Engineer: How does a nanobody grip a mostly helical patch where leucines and aromatic rings lie among serines, exposed backbone and acidic side chains? It has to cover the greasy parts without stranding the polar ones. The site belongs to a Vibrio chemotaxis protein methyltransferase.

The target sequence is: MQPSMTRTQFGQIQNLLESYTGIRLGEHKRIMVENRLSARLKAKKCPSYDDYLLLLSSGENSEEFGWFIDKLTTHETSFFREPHQFESLKQILRRRKSITPIRVWSAACATGEEAYSLAMLLTDELGTASWSLVGSDVSQASLNKARECRYQISLVERIPANYRKAYCLKGVGDYDGYFTVSHDVRRFCQFTQTNLLSASFEQEFEVIFLRNVLIYFDVAKQQQILTNVINQLVVGGYLFLGHSENVLKGHPQMEIIENCIYRRVA

The starting nanobody is: EVQLVESGGGLVQPGGSLTLSCAASGFSVSNYLMAWYRQAPGKKRELVAAIMLGDVTAYMDSVKGRFTISRDNAKNSVYLQMNSLRAEDTAVYYCARKIVLKGGETSWGQGTLVTVSS

A model of the two together, with the target as the first chain:
Amino acid sequence: MQPSMTRTQFGQIQNLLESYTGIRLGEHKRIMVENRLSARLKAKKCPSYDDYLLLLSSGENSEEFGWFIDKLTTHETSFFREPHQFESLKQILRRRKSITPIRVWSAACATGEEAYSLAMLLTDELGTASWSLVGSDVSQASLNKARECRYQISLVERIPANYRKAYCLKGVGDYDGYFTVSHDVRRFCQFTQTNLLSASFEQEFEVIFLRNVLIYFDVAKQQQILTNVINQLVVGGYLFLGHSENVLKGHPQMEIIENCIYRRVA
Amino acid sequence: EVQLVESGGGLVQPGGSLTLSCAASGFSVSNYLMAWYRQAPGKKRELVAAIMLGDVTAYMDSVKGRFTISRDNAKNSVYLQMNSLRAEDTAVYYCARKIVLKGGETSWGQGTLVTVSS
């Protein structure tokens, strides 16, 4: 028998998730939260949500806290998420006069959908030898999936039709129901484990995407991450943030170009 | 260096109260899951109470309504208020800092003895 979630228990779940991720689930989401967590209560043999909260606190199975976060967050890692930003990047690339290769950082790249969206755009605009991309995340499991580059075919609909035709390969046989990105695109992508709070690379970048990740950090940590990221961006380089993360307005080193798109000026 | 120093243990009669304190250094208690565990002679260490980010608290069933975990960020300290103490609460109590994401690391204090007996 699965327990019903009380309003008090939902409030505790809301507060916990918000404190660790910055995401506050609205009251309308209570049934969704109940449905997603009920399987975990059953799997962990918790007779109540109070017992589940105690389990999350135990630390003996830190992976369950990770599952709790995963099951309740809307990590919308999709191909070409916020497609207007990719169009803006395309225009930036077309105006660029430099002959040096463009170095791109997909920060907190998760399972690689953002990284490969960038890679397809870069290949299409610049060819195969004029750019490189680093995808980074704290999760080695996510990075392994990014390196595998095997995605359910349902995700292909978000990829523009011309890119889909040019750069995506449909799986057959044992890989039926999946697609991948062609090797010519993938070969210039490198994936590395990096904590944003301490991030430091031996190279700088012309373009950095830091999207839909700041929402998981408090203000002090957001400032630390932004300082680290801006330090890795060349003067004249571009920083792209998620639509809910327009937090650099008025920053002394950054000029707003469009909503959530900034250029480093100092 | 991470350090956790417990204090406040002692001998108390059944029905009495004690407040345990955990002074932390080397990190901020506000940024971590902090917990109290206890270990009675011949028994496994068990989670008693935890305070998570956002001040979300959790308690084992046998202490609910009697024990309260809290923290004071200005003093960088964690507390366990223990009321209506029973003989079965006799144990060494340990303060712990837990990192529940990315590996589940735990740092422990030295423990403080609580004896409940008439």
């Amino acid at each position: 028998m699965q327990p019903s979630m009380t309003r008090t228990q939902f409030g505790q779940i809301q507060n916990l998730l918000e404190s660790y991720t910055g995401i506050r689930l609205g009251e309308h989401k209570r049934i969704m939260v109940e449905n997603r967590l009920s399987a975990r209560l059953k799997a962990k043999k918790c007779p109540s949500y109070d017992d589940y909260l105690l389990l999350l606190s135990s630390g003996e199975n830190s992976e369950e806290f990770g599952w709790f976060i995963d099951k309740l967050t809307t990590h919308e890692t999709s191909f070409f998420r916020e497609p207007h930003q990719f169009e803006s990047l395309k225009q930036i690339l077309r105006r660029r006069k430099s002959i040096t290769p463009i170095r791109v950082w997909s920060a907190a790249c998760a399972t690689g959908e953002e990284a490969y969206s960038l890679a397809m755009l870069l290949t299409d605009e610049l060819g195969t030898a004029s750019w490189s991309l680093v995808g980074s995340d704290v999760s080695q499991a996510s990075l392994n999936k990014a390196r595998e580059c095997r995605y359910q075919i349902s995700l292909v609909e978000r990829i523009p039709a011309n890119y889909r035709k040019a750069y995506c390969l449909k799986g057959v046989g044992d890989y039926d129901g999946y697609f991948t990105v062609s090797h010519d695109v993938r070969r210039f992508c490198q994936f590395t484990q990096t904590n944003l709070l301490s991030a430091s690379f031996e190279q700088e970048f012309e373009v950095i995407f830091l999207r839909n990740v700041l929402i998981y950090f408090d203000v002090a940590k957001q400032q630390q991450i932004l300082t680290n990221v801006i330090n890795q961006l060349v003067v004249g380089g571009y920083l792209f943030l998620g639509h809910s993360e327009n937090v650099l307005k008025g920053h002394p080193q950054m000029e707003i170009i469009e909503n959530c798109i900034y250029r480093r000026v100092a | 260096e991470v350090q956790l120093v417990e204090s406040g243990g002692g001998l108390v009669q059944p029905g009495g109260s004690l407040t345990l304190s955990c002074a932390a250094s080397g990190f901020s208690v506000s940024n971590y899951l902090m917990a109290w565990y206890r270990q009675a002679p011949g028994k496994k260490r068990e989670l008693v109470a935890a305070i998570m980010l956002g001040d979300v608290t959790a308690y084992m069933d046998s202490v609910k309504g009697r024990f309260t975990i809290s923290r004071d960020n200005a003093k960088n300290s964690v507390y366990l208020q223990m009321n209506s103490l029973r003989a079965e609460d006799t144990a060494v109590y340990y303060c712990a800092r837990k990192i529940v994401l990315k590996g589940g690391e735990t740092s422990w204090g030295q423990g403080t003895l609580v004896t409940v007996s008439s």

Analyst: All structures and outcomes here are computed predictions, untested by experiment. Numbering runs sequentially along each chain, with no antibody scheme.

Engineer: In the binder's CDR1, Leu33 rests on target Ser57. What does Leu33Tyr do?

Analyst: It is predicted to destabilize the complex, and no reliable pose emerges. The ring may be too large for the space. We keep the parent sequence, meaning the best design so far, unless a variant improves on it.

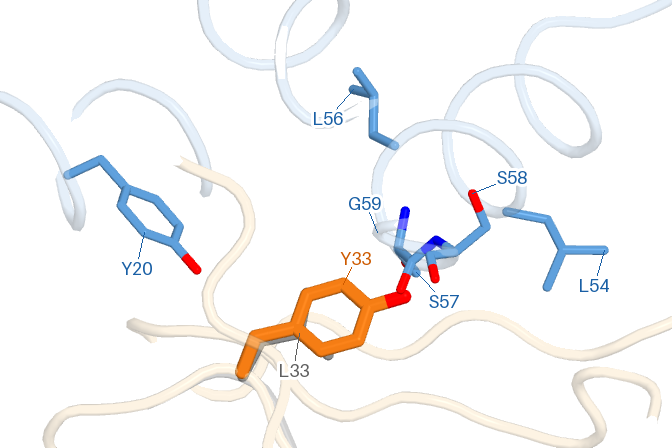
Leu33Tyr is overlaid on the parent pose, with the old side chain gray, the new one orange and target residues, including Ser57, blue. Dashes in these pictures mark polar contacts in a single prediction; the text counts only contacts that most of the models share.

Engineer: Binder Tyr59, in CDR2, grazes target Leu54. What about Tyr59Glu?

Analyst: Predicted affinity decreases, and the binding geometry is uncertain. A carboxylate may be unwelcome beside a leucine, on a target surface that already carries Asp50 and Asp51.

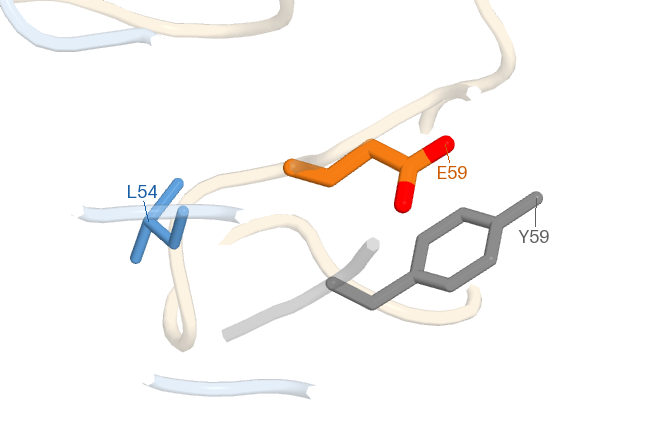
Tyr59Glu is shown with target Leu54.

Engineer: And Tyr59Met, at that same glancing contact?

Analyst: Predicted affinity is about unchanged, so Tyr59 stays. Methionine also just brushes Leu54, suggesting that another uncharged side chain can serve. Elsewhere, binder Glu105 comes near the like charge of target Asp218.

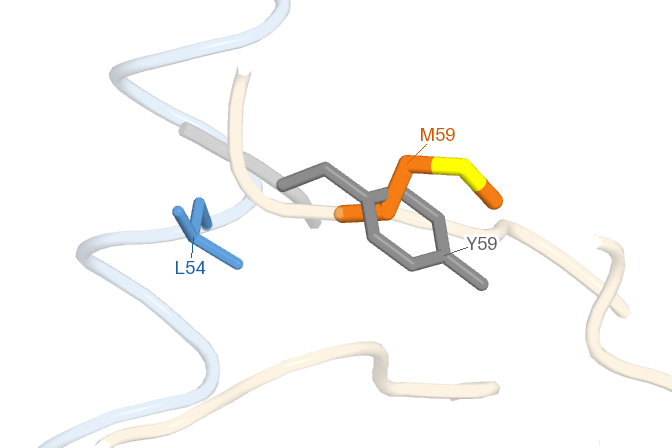
Tyr59Met is shown with target Leu54.

Engineer: Binder Leu53 in CDR2 lies against target Ser19 and Tyr20, and Leu101 in CDR3 against target Phe65. How does Leu53Tyr with Leu101Ile fare?

Analyst: This variant is expected to be a weaker binder. It has no dependable pose, and either the added ring or the shifted branch could be responsible.

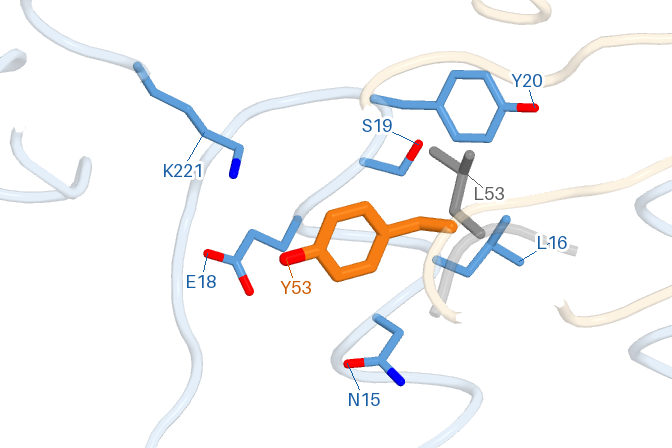
Leu53Tyr appears near target Leu16, Ser19 and Tyr20.

Engineer: Gly104 in CDR3 has no lasting contact with the target. What happens with Gly104Phe?

Analyst: Predicted affinity falls, and the nanobody cannot be placed with confidence. The loop may need glycine's flexibility, or lack room for a ring.

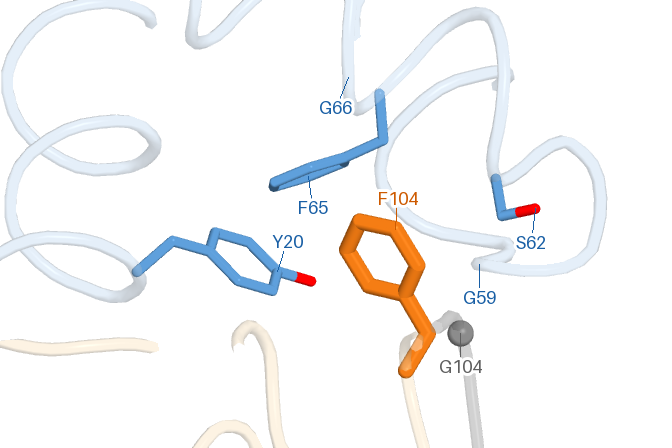
Gly104Phe appears with target Tyr20, Ser62 and Phe65.

Engineer: In CDR2, Thr57 skims target Gln12, while Ala58 sits on target Leu53 and Leu54. What about Thr57Tyr plus Ala58Ile?

Analyst: The pair is predicted to destabilize the complex, leaving no trustworthy pose. Both edits add bulk, so crowding is plausible, but neither can be singled out.

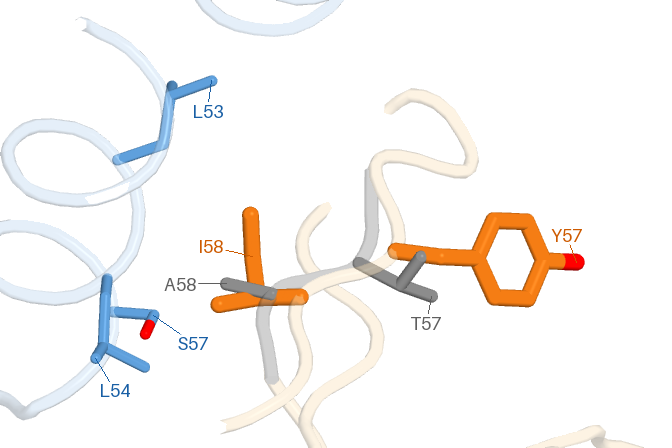
Thr57Tyr and Ala58Ile are drawn with target Leu53, Leu54 and Ser57.

Engineer: Val100 in CDR3 contacts target Phe65. What does Val100His change?

Analyst: Expected binding stays much the same, and valine is retained. Histidine packs against target Tyr20, Leu56 and Phe65, and hydrogen bonds to Tyr20 and the Leu56 backbone. Those bonds may only repay the cost of stripping water from a polar ring.

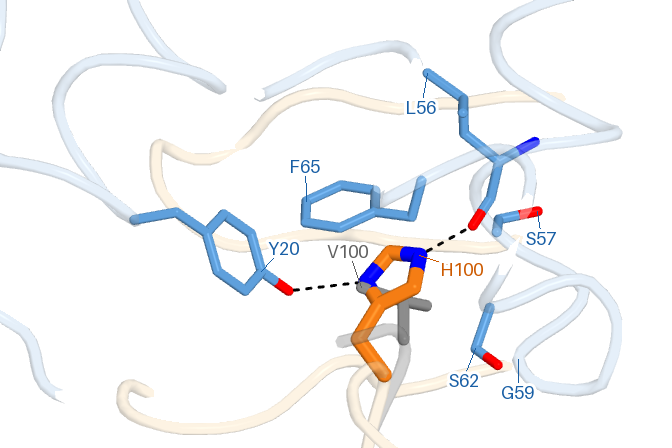
Val100His is drawn with target Tyr20, Leu56 and Phe65.

Engineer: Met52 in CDR2 leans on target Leu16. How about Met52Val?

Analyst: Predicted affinity decreases, with no well-defined pose. Valine is still hydrophobic, but probably lacks the reach and flexibility to meet that leucine.

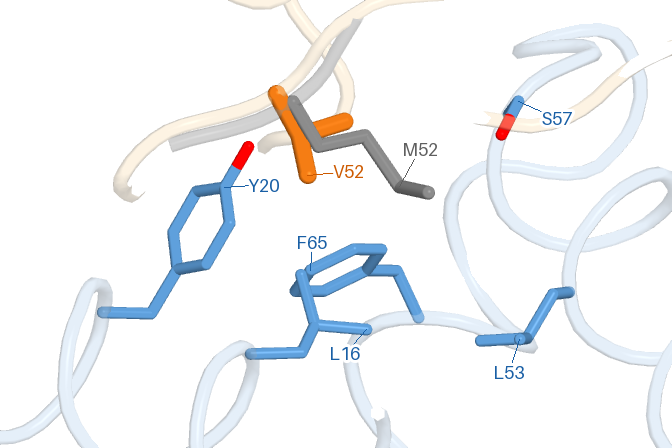
Met52Val is overlaid on the parent pose near target Leu16, Leu53 and Ser57.

Engineer: Take Leu53Trp with Gly103Leu. The binder's leucine covers target Ser19 and Tyr20, while the CDR3 glycine has no steady partner.

Analyst: The result is expected to be a weaker binder, and its placement is unresolved. An oversized ring or a stiffer loop could explain it; the paired edits leave that open.

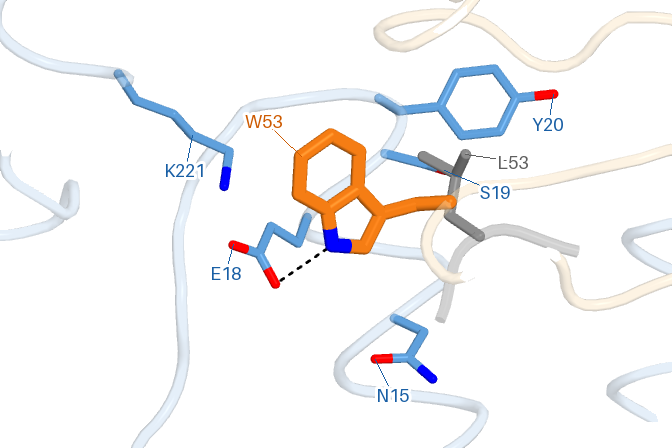
Leu53Trp is shown near target Glu18, Ser19 and Tyr20.

Engineer: What does Val100Trp do where the binder's valine meets target Phe65?

Analyst: It is predicted to destabilize the complex. No convincing pose results, but since histidine is tolerated, the larger indole may exceed the available room.

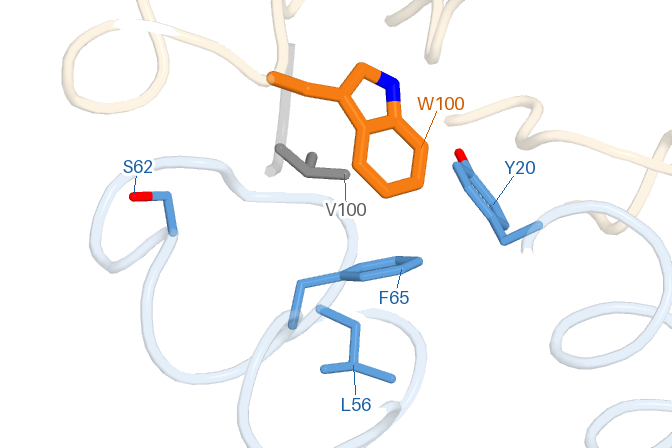
Val100Trp is overlaid on the parent pose beside target Tyr20, Leu56 and Phe65.

Engineer: And Leu33Thr, at the CDR1 contact with target Ser57?

Analyst: Predicted affinity increases, and this becomes the parent sequence. Thr33 still touches Ser57, and binder Leu101 gains packing against target Tyr20. A compact, polar side chain may suit the serine better than leucine or tyrosine does.

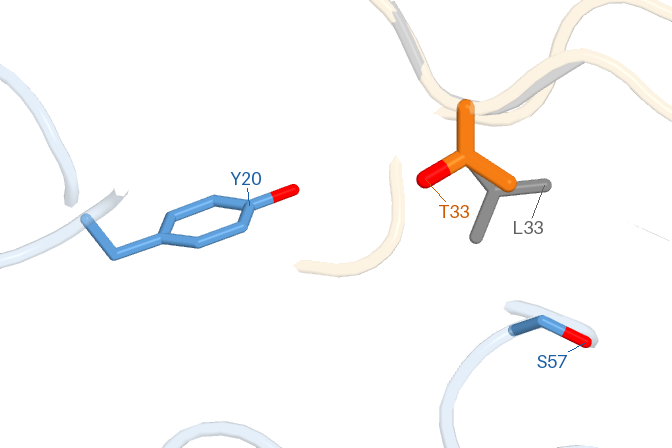
Leu33Thr is shown with target Tyr20 and Ser57, with the old binder overlaid on the new pose.

Engineer: With Thr33 present, binder Val100 touches target Ser57, Gly59 and Phe65. How does Val100Trp fare in this setting?

Analyst: It is expected to be a much weaker binder, with no credible pose. The valine now appears more closely surrounded, which could make an indole harder still to fit.

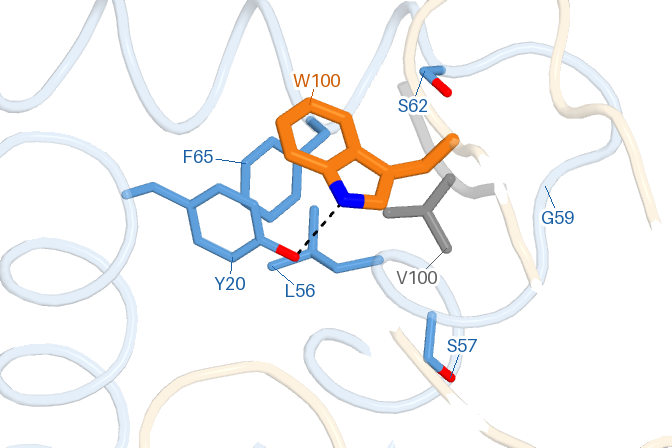
Val100Trp appears with target Ser57, Gly59 and Phe65.

Engineer: Lys102 in CDR3 only brushes target Ser62 and Tyr216. What about Lys102Gly?

Analyst: That edit is predicted to stabilize the complex, and joins Thr33 in the parent sequence. Glycine makes no persistent contact, so the contacts do not explain the gain. It might let the loop turn more easily.

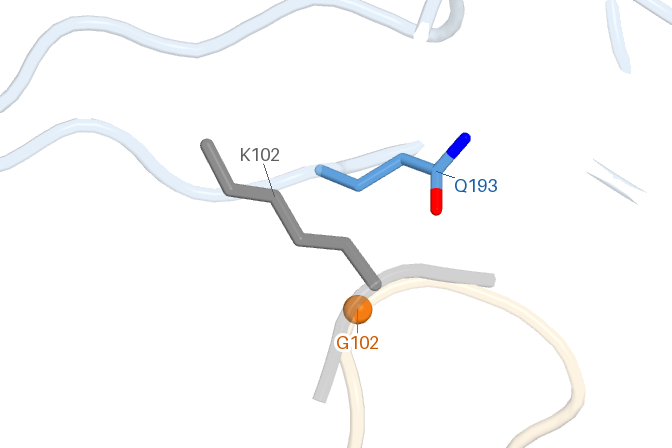
Lys102Gly is shown with target Gln193, with the old binder overlaid on the new pose.

Engineer: Leu53Ile swaps isomers where the binder meets target Ser19 and Tyr20. What follows?

Analyst: Predicted affinity decreases, so leucine stays. Isoleucine touches the same residues, leaving no obvious cause, though branching nearer the backbone may fit less comfortably.

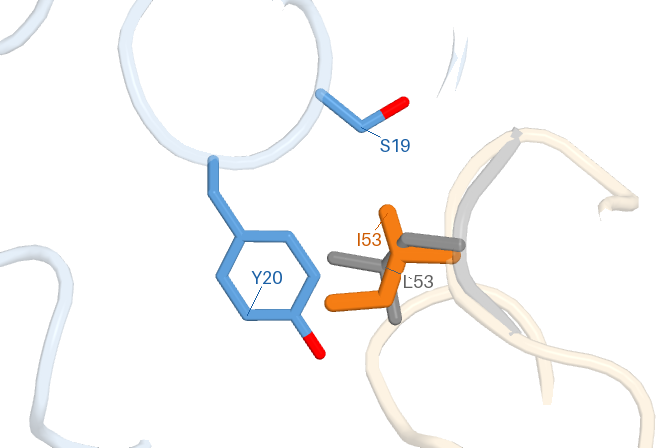
Leu53Ile is drawn in the new pose with target Ser19 and Tyr20.

Engineer: In CDR3, Lys98 hydrogen bonds to the backbone of target Ser58, and Val100 now contacts target Tyr20, Ser57, Gly59 and Phe65. What about Lys98Asn with Val100Leu?

Analyst: This variant is expected to be a stronger binder, and both edits carry forward. Asn98 hydrogen bonds to the target's Ser57 backbone and lies against Ser58 and Gly59. Leu100 packs against Ser57 and Phe65, while binder Val56 loses contact with target Leu53. A short amide may suit the exposed backbone, or leucine may fit better against the ring, but their contributions cannot be separated.

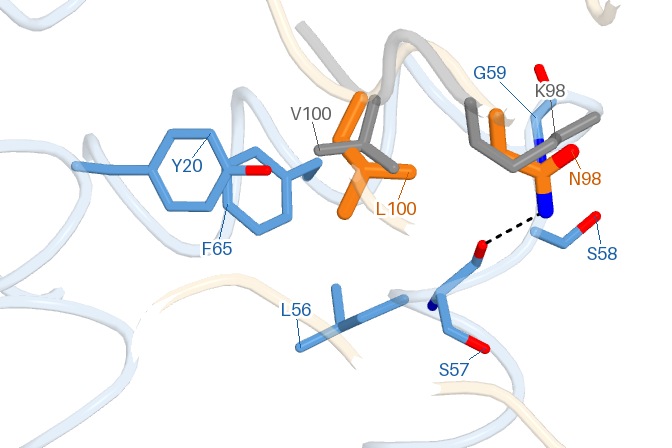
Lys98Asn and Val100Leu appear with target Ser57, Ser58, Gly59 and Phe65.

Engineer: Binder Leu100 rests on target Ser57 and Phe65, and Thr106 in CDR3 grazes target Gly59. What do Leu100Ser and Thr106Tyr do together?

Analyst: Predicted affinity decreases sharply, and neither is kept. Tyr106 packs against Gly59 and hydrogen bonds to its backbone, but Ser100 scarcely reaches target Tyr20, and binder Asn98 loses its packing with Ser58. Lost hydrophobic contact with Phe65 is a plausible cause, although the tyrosine could contribute.

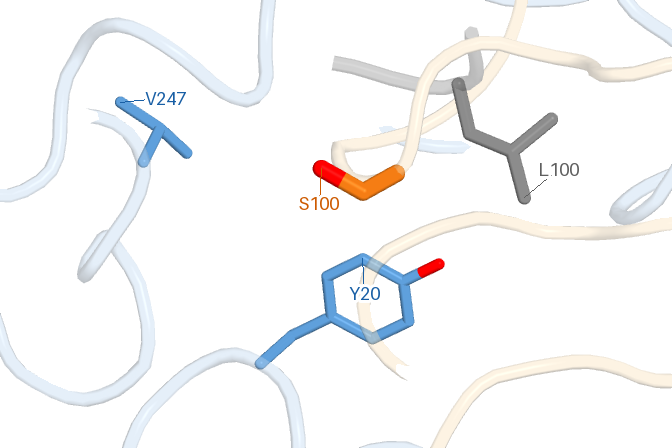
Leu100Ser is drawn in the new pose with target Tyr20 and Val247.

Engineer: Binder Thr33 sits against target Ser57. What does Thr33Pro do?

Analyst: It is predicted to destabilize the complex, so threonine stays. Proline loses the Ser57 contact and only skims target Tyr20. Small size alone seems insufficient, and proline's constrained backbone may shift CDR1.

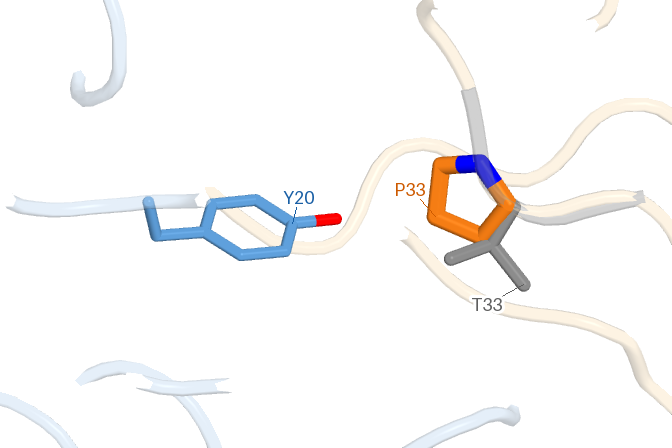
Thr33Pro is drawn in the new pose with target Tyr20.

Engineer: Which design comes out best overall?

Analyst: The one carrying Leu33Thr, Lys98Asn, Val100Leu and Lys102Gly. It is expected to be a much stronger binder than the start, with moderate confidence in its modelled interface.

Its sequence is: EVQLVESGGGLVQPGGSLTLSCAASGFSVSNYTMAWYRQAPGKKRELVAAIMLGDVTAYMDSVKGRFTISRDNAKNSVYLQMNSLRAEDTAVYYCARNILLGGGETSWGQGTLVTVSS

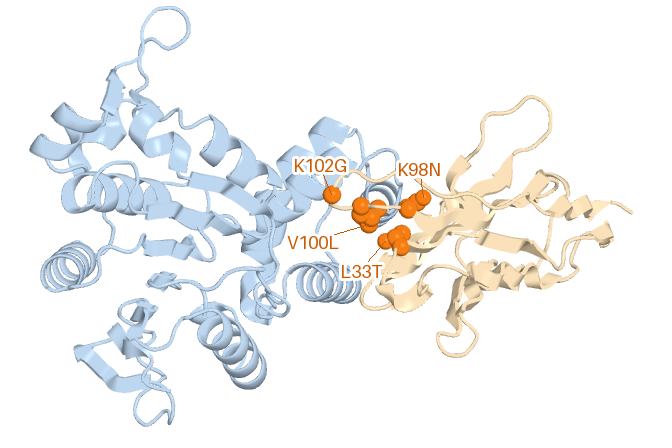
The final complex shows the target in pale blue and the binder in pale orange, with side chains that differ from the start as orange spheres.

Engineer: So what does this target want from a binder?

Analyst: The predictions favor medium-sized hydrophobic side chains over its leucines and rings. Binder Met52 reaches target Leu16, Leu53 and Ser57, and binder Leu53 covers Ser19 and Tyr20. Binder Leu100 and Leu101 share Phe65. Around target Ser57, the favored design uses compact polar residues, Thr33 and Asn98, though Asn98 is only assessed together with Leu100. Glycine is preferred to the alternatives tried at binder positions 102 and 104.

Binder Leu47, Val56 and Ala58 add packing, the backbones of Gly54 and Thr57 hydrogen bond to target Ser19 and Gln12 respectively, and binder Lys64 forms a salt bridge with target Asp50. No variant isolates the value of those contacts.

In the binder, the predictions disfavor tyrosine or proline at 33, valine at 52, isoleucine at 53, glutamate at 59 and tryptophan at 100. Paired edits also caution against aromatics at 53, added bulk at 57 and 58, and serine at 100. Overall, they favor a fit in size and shape over extra bulk or extra contacts.